Biochemist: The target is bacterial ribosome-binding factor A: MGSYRLSKVRELIREEASLIIQNELKDPRIGFVTVTDVKLSSDLRYAQIFVSILEDKEKRKQTLEGLKSATPYIRKEIGKRIKLRYAPEIRITFDKSLESKTKLIKLLGSLH

The starting nanobody is: QVQLVESVGGLVQPGDSLRLSCAASGPIEEILTMAWFRQVPGKEREFVSHINNSGRTSYADSVEGRFTISRDSAKRTVYLQMNTLAPEDTAAYYCAARGRLEEGGRLRVSEPSWGQGTLVTVSS

Backbone model:
Amino acid sequence: MGSYRLSKVRELIREEASLIIQNELKDPRIGFVTVTDVKLSSDLRYAQIFVSILEDKEKRKQTLEGLKSATPYIRKEIGKRIKLRYAPEIRITFDKSLESKTKLIKLLGSLH
Amino acid sequence: QVQLVESVGGLVQPGDSLRLSCAASGPIEEILTMAWFRQVPGKEREFVSHINNSGRTSYADSVEGRFTISRDSAKRTVYLQMNTLAPEDTAAYYCAARGRLEEGGRLRVSEPSWGQGTLVTVSS
């Protein structure tokens, strides 16, 4: 698989996952979620979607449960929107390590 | 670019209420999510509350029941009603927003925009 195709598909998945996860899901358990990264296997069969959830532990648990329940829907929508022959398996992973640093970096960047 | 303008904060006493507002302006097709964060000097910025265009809200445990987020879509404005304020609520409060932009005939989620912050002080 060429590196240009892998990189292009990863970018499409990141954008569509961001739209779906951050703004389109209706499940009341899902609170404030930010997609921070996507890692895609070289064979395009597996996508790991990293999310930041800044809510407290109880609400974080509810959000992760909602996202897990929504995973089949998220996979289906991604496949439809990027028109792959088959949609990759989706795994949503909590990204606790990047939340504060990512926001500080973006805040500093926005001052220019 | 999207600009966020926050209301003036203030100095209040424990038990008082204060209402913050944040208005968004600029070239944006639709505001998807507006949120409040706060930062105590020497600590990490923390989430306070958010509201999205589907009507979903969430609150940090430390403010739930005391703070209420609401919005006026026509004015592109979000509000944070802060009741029963305590010294631990003293912080710089930041407004944040994500929107949808049209780019080459396709709608995309923007990167978050941030306000400059406003100081709320609750005397001890």

How does it sit?

Structural biologist: All structures and binding outcomes here are computed rather than measured. Numbering is sequential along each chain. The binder's T33, A35, F37, F47, H50 and R98 surround target F32. Binder R98 also hydrogen-bonds to target T34 and the V33 backbone, while binder E64 and R108 form salt bridges with target K59 and E15, respectively.

Biochemist: With that as the parent sequence, S58→T + Y59→T: keep or toss?

Structural biologist: Either; predicted binding is about the same. In CDR2, position 58 trades its hydrogen bond to target E55 for packing against G31, while the backbone of T59 bonds to target K59. Binder N52 and S54 also gain contacts, so gains may offset the loss. The parent sequence stays.

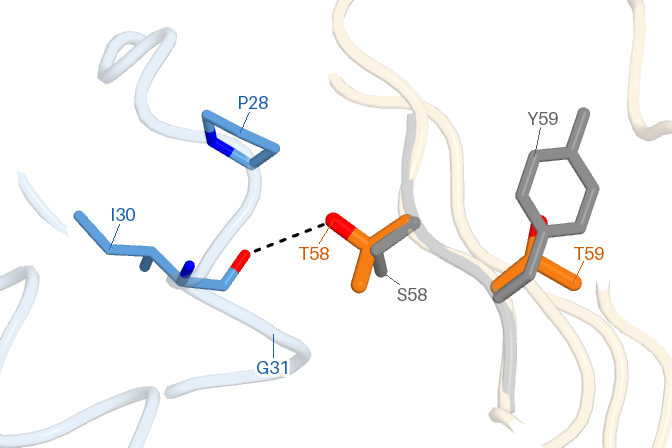
S58→T + Y59→T near target P28, I30 and G31, with old side chains gray, new ones orange and target residues blue. In every panel, a dashed line is a polar contact in that particular model; the text counts only contacts that most of the models share.

Biochemist: Is the S54→N + R100→N variant expected to keep, gain or lose binding?

Structural biologist: Likely to lose it, with no reliable pose. Binder S54 only grazes target K26 and R100 has no stable partner, so the contacts don't explain this.

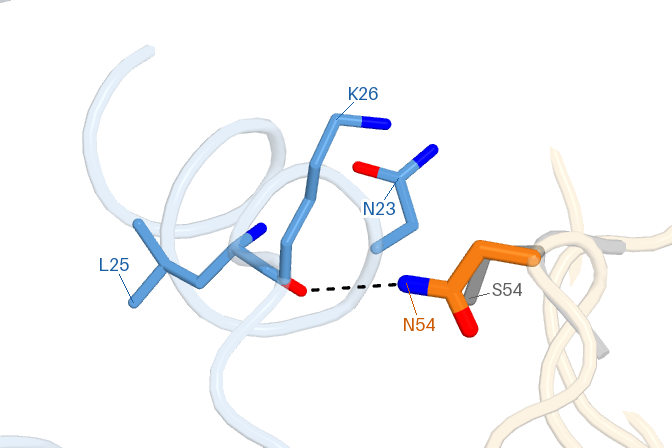
S54→N beside target N23, L25 and K26.

Biochemist: After L32→F + T33→A + S58→N + R100→Y, how well does it bind?

Structural biologist: Less well, by prediction, and its placement is uncertain. Trimming T33 could loosen the enclosure around target F32, and replacing S58 could disturb the bond to target E55.

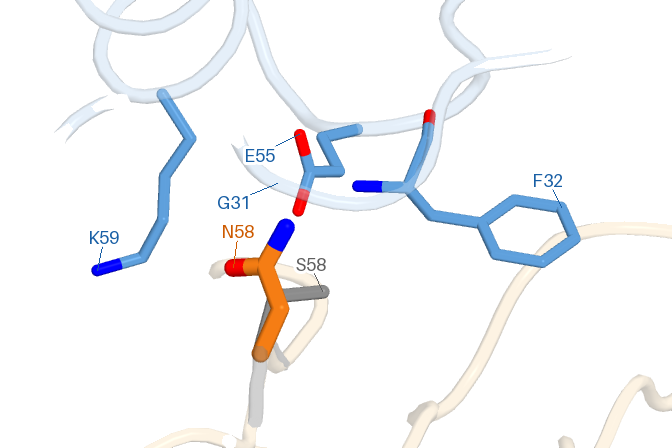
S58→N with target G31, F32, E55 and K59.

Biochemist: How does L32→I + L107→Q affect the thermodynamic favourability of binding?

Structural biologist: It is predicted to go down. In the parent sequence, L32 rests against target N23 and L107 brushes target L19. Altered branching or added polarity might fit poorly, but no dependable pose shows which.

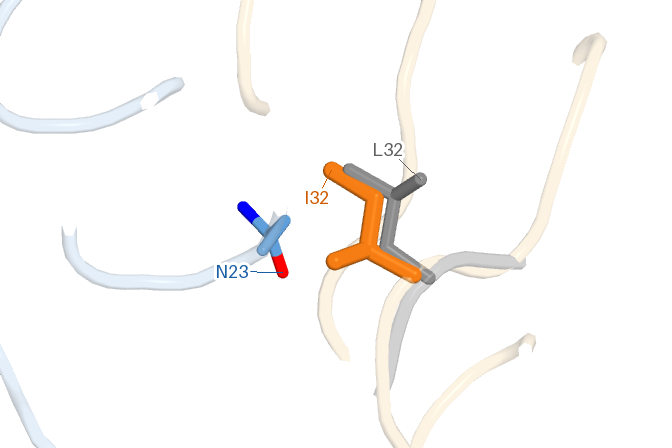
L32→I beside target N23.

Biochemist: S58→N + R108→Y + V109→K + P112→E: keep or toss?

Structural biologist: Toss; modelled binding worsens. The new contacts are unresolved, but tyrosine cannot reproduce the salt bridge to target E15, and lysine brings charge where valine meets hydrophobic target L19.

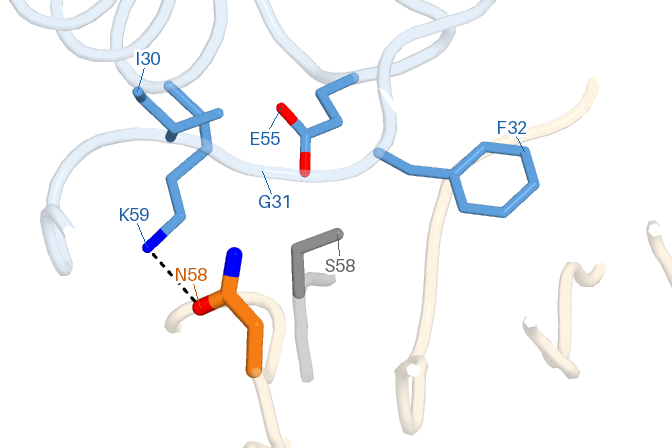
S58→N near target I30, G31, F32 and E55.

Biochemist: Should L32→F + Y59→L + R100→K + V109→I keep, gain or lose binding?

Structural biologist: A loss is expected. Larger side chains at 32 and 109 might crowd target N23 and L19, though that is conjecture without a trustworthy pose.

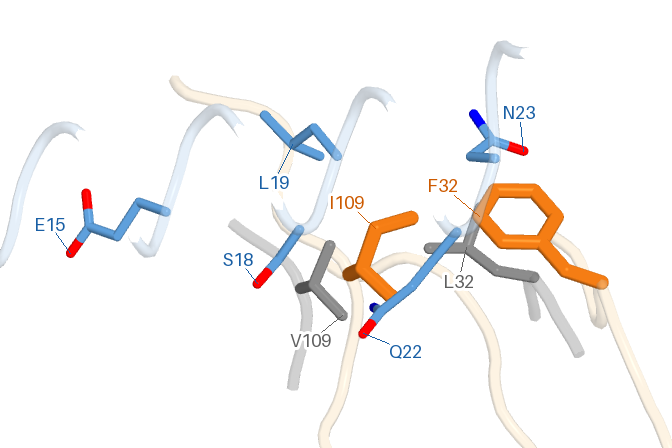
V109→I and L32→F with target L19, Q22 and N23.

Biochemist: How well does it bind after L32→N + S58→V + R98→I + P112→W?

Structural biologist: Probably less well, according to the prediction, which finds no clear placement. R98, in CDR3, lies against target Q22 and F32 and hydrogen-bonds to V33 and T34. Isoleucine's side chain cannot supply those bonds.

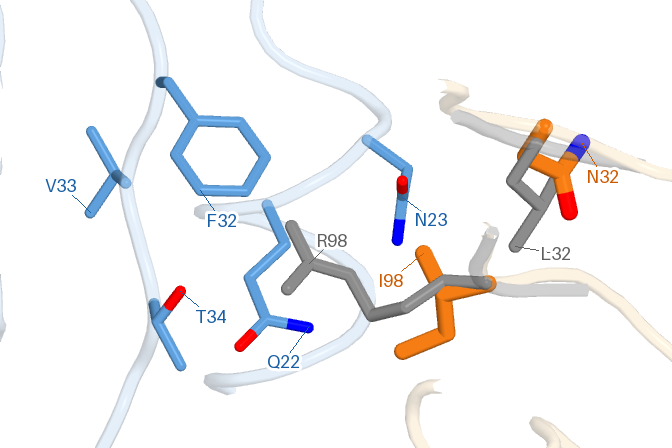
R98→I and L32→N with target Q22, N23, F32 and T34.

Biochemist: What does L32→Y + R98→G do to the favourability of binding?

Structural biologist: It falls in the model, and the pose is uncertain. Glycine removes the whole side chain reaching the target strand at V33 and T34, though tyrosine beside target N23 may also contribute.

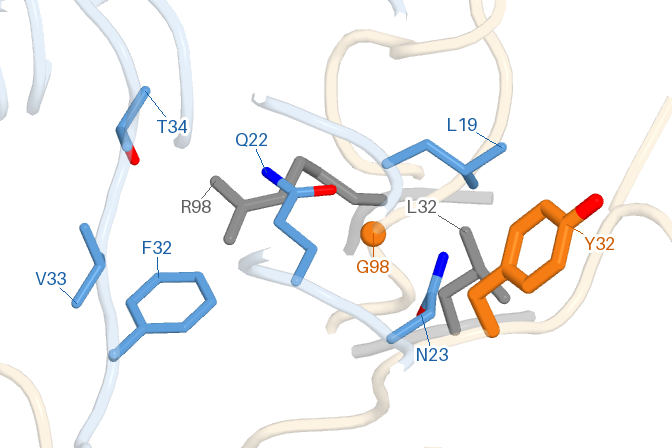
R98→G and L32→Y near target N23, F32, V33 and T34.

Biochemist: Keep or toss H50→A + R56→T + V109→G + P112→I?

Structural biologist: Toss; predicted binding weakens, with no convincing arrangement. Binder H50 covers target G31 and F32, R56 meets target P28, and V109 meets target L19. Shrinking all three plausibly sacrifices packing.

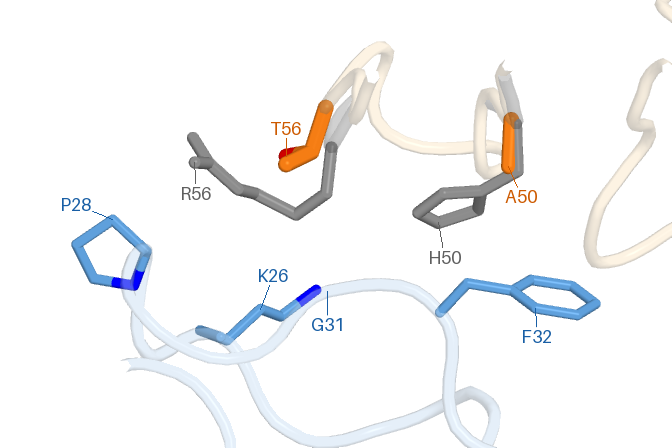
R56→T and H50→A with target K26, P28, G31 and F32.

Biochemist: Would R56→K + R100→G + R106→S + R108→K keep, gain or lose binding?

Structural biologist: It is expected to lose binding. Lysines preserve charge near target P28 and E15 but lack arginine's broad, flat end, and CDR3 loses two positive charges. With the pose unresolved, the cause stays open.

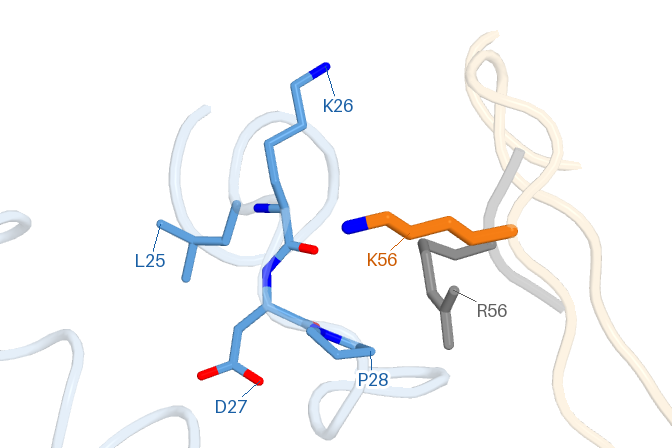
R56→K beside target K26, D27 and P28.

Biochemist: After R98→K + E111→R, how well does it bind?

Structural biologist: Less well, the model suggests, without settling on a pose. Lysine may be unable to span target V33 and T34 as arginine does. E111 has no persistent contact, but reversing its charge could matter too.

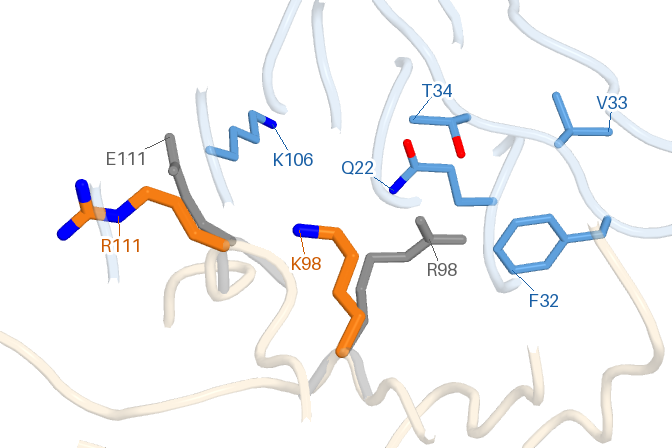
R98→K + E111→R with target F32, V33, T34 and K106.

Biochemist: How does favourability respond to N53→D + S58→I + V109→I + P112→V?

Structural biologist: Computed favourability drops, and no firm pose emerges. Position 58 loses the hydroxyl suited to target E55, while position 109 gains bulk beside target L19; neither effect is isolated.

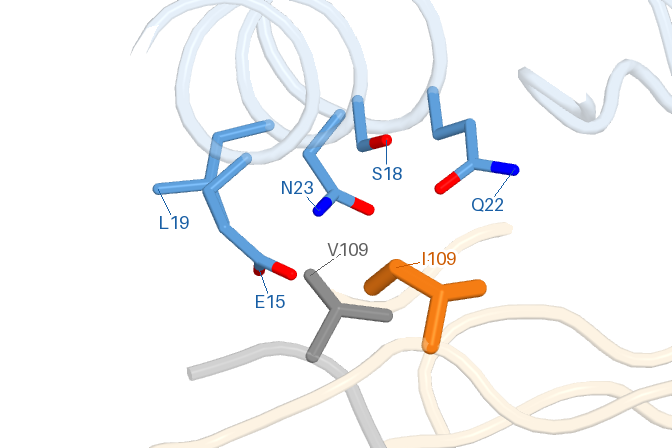
V109→I near target E15, S18, L19 and Q22.

Biochemist: R98→E + L107→Y + R108→Y + V109→M: keep or toss?

Structural biologist: Toss; binding is predicted to worsen. The placement is unreliable, but glutamate cannot donate arginine's hydrogen bonds to the target strand, and the other substitutions reshape the surface facing target E15 and L19.

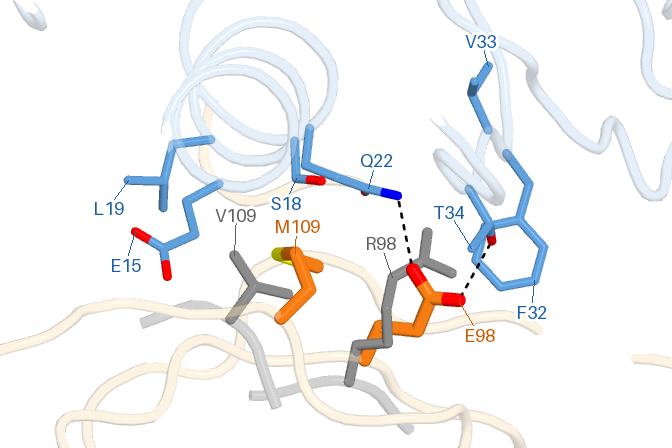
R98→E and V109→M with target L19, Q22, F32 and T34.

Biochemist: Is Y59→P + R98→Y likely to keep, gain or lose binding?

Structural biologist: Lose, by prediction, leaving the geometry uncertain. Tyrosine may miss R98's bonds to target V33 and T34, and proline could distort the binder's backbone near target K59.

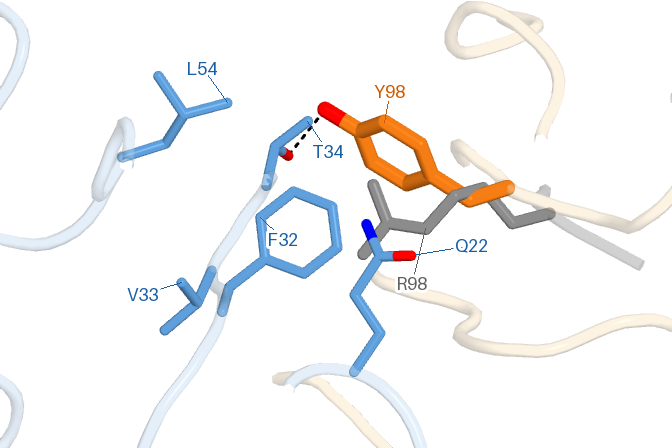
R98→Y among target Q22, F32, T34 and L54.

Biochemist: How well does the L32→D + S58→R + R106→G + P112→S variant bind?

Structural biologist: It is expected to bind less well. Aspartate replaces leucine's packing against target N23 with a charge, and arginine may be too bulky at 58 despite the acidic target E55 nearby. No secure pose confirms either idea.

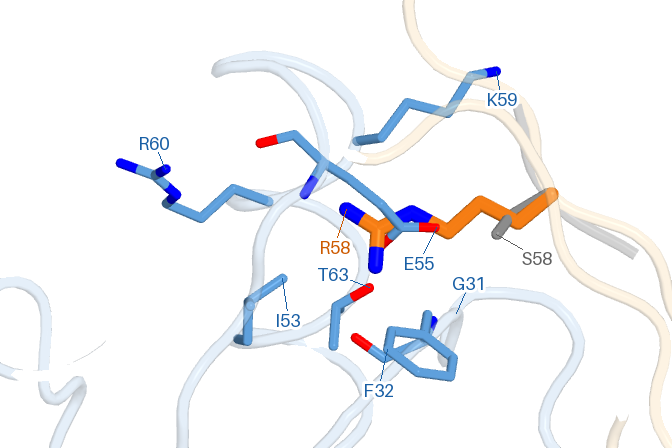
S58→R near target F32, E55 and K59.

Biochemist: How is thermodynamic favourability affected by R100→L + E102→R + R108→P + P112→L?

Structural biologist: It goes up sharply in the prediction, and this becomes the parent sequence. P112 has no lasting contact, whereas L112 nestles against target F32 and L108 and makes a backbone-to-backbone hydrogen bond with the latter. Leucine offers both a hydrophobic side chain and the backbone NH that proline lacks. The pose shifts, bringing binder F37 against target I105 and letting binder E44 hydrogen-bond to target T102. The salt bridge from 108 to target E15 disappears, and positions 100 and 102 still lack stable partners.

L112 is a plausible contributor, but the substitutions arrive together. Variants carrying isoleucine, valine, tryptophan, serine or glutamate there fare worse alongside other changes, so simply replacing proline is no guarantee.

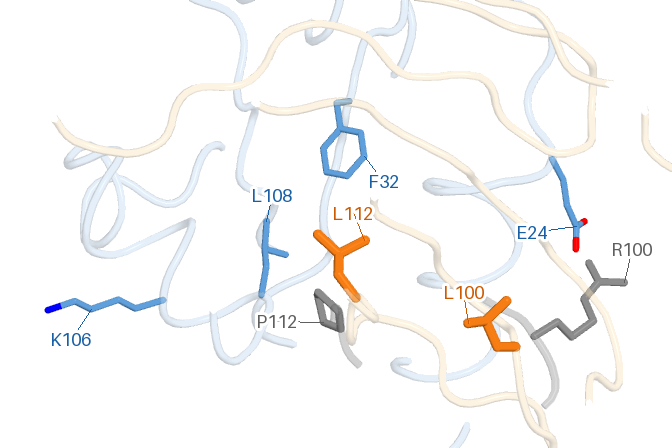
P112→L and R100→L with target E24, F32, K106 and L108.

Biochemist: S54→A + V109→T: keep or toss?

Structural biologist: Keep; predicted binding improves, making this the parent sequence. Position 54 gives up a hydrogen bond to the target L25 backbone but now touches target E24 as well as K26. Binder N52 takes over the bond to L25, and binder N53 pairs backbones with target N23. Meanwhile, T109 only skims target Q22, losing valine's backbone bond to it and its packing on target S18 and L19; binder E44 also loses packing against target T102. A closer CDR2 fit may outweigh those losses.

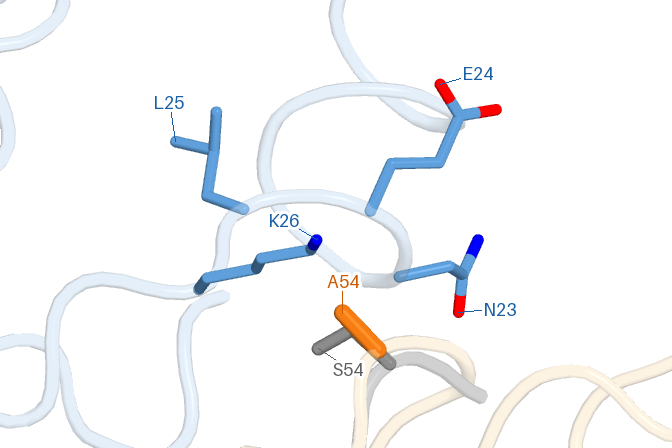
S54→A beside target N23, E24, L25 and K26.

Biochemist: Is T33→G + R106→G expected to keep, gain or lose binding?

Structural biologist: A large loss is predicted, with no credible pose, so the parent sequence stays. In that parent, T33 hydrogen-bonds to target N23 and the Q22 backbone, and R106 forms a salt bridge with target E15. Glycines remove both side chains and may also loosen the loops.

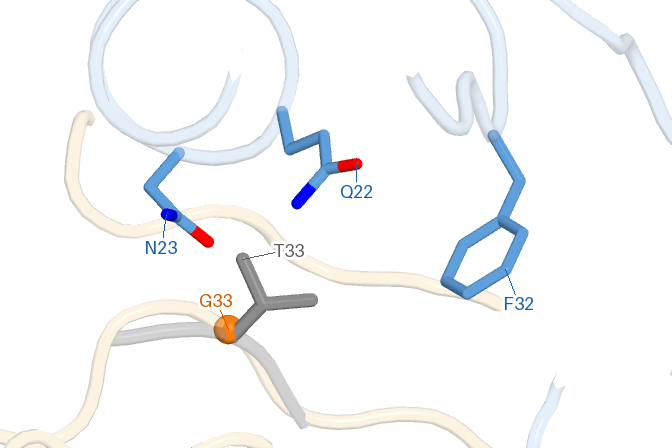
T33→G near target Q22, N23 and F32.

Biochemist: Which design comes out best overall?

Structural biologist: The one carrying S54→A + R100→L + E102→R + R108→P + V109→T + P112→L. Its predicted binding is far better than the starting design's, with moderate confidence in the interface.

Its sequence is: QVQLVESVGGLVQPGDSLRLSCAASGPIEEILTMAWFRQVPGKEREFVSHINNAGRTSYADSVEGRFTISRDSAKRTVYLQMNTLAPEDTAAYYCAARGLLREGGRLPTSELSWGQGTLVTVSS

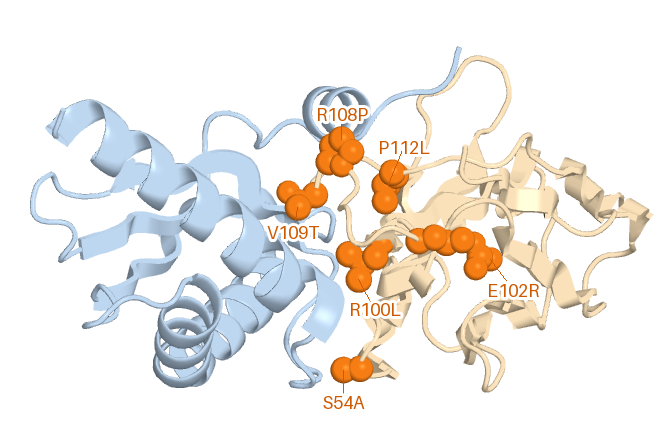
The final complex, with the target pale blue, the binder pale orange and side chains that differ from the start as orange spheres.

Biochemist: What does this target want from a binder?

Structural biologist: The predictions favour enclosing target F32 with rings at binder 47 and 50, leucine at 112 and arginine at 98, which also bonds to target T34. Framework F37 and F47 cover target L54, while binder L112 reaches target L108.

Around that core, they favour hydrogen bonds from binder T33, N52 and N53 to the target's Q22 to L25 stretch, a small residue at 54, and serine at 58 facing target E55. Binder R106 and E64 supply charges complementary to target E15 and K59.

They argue against replacing R98, even with lysine, shrinking several packing residues at once, or stripping 33 and 106 to glycine. Every variant combines substitutions, so each single-position preference remains an inference.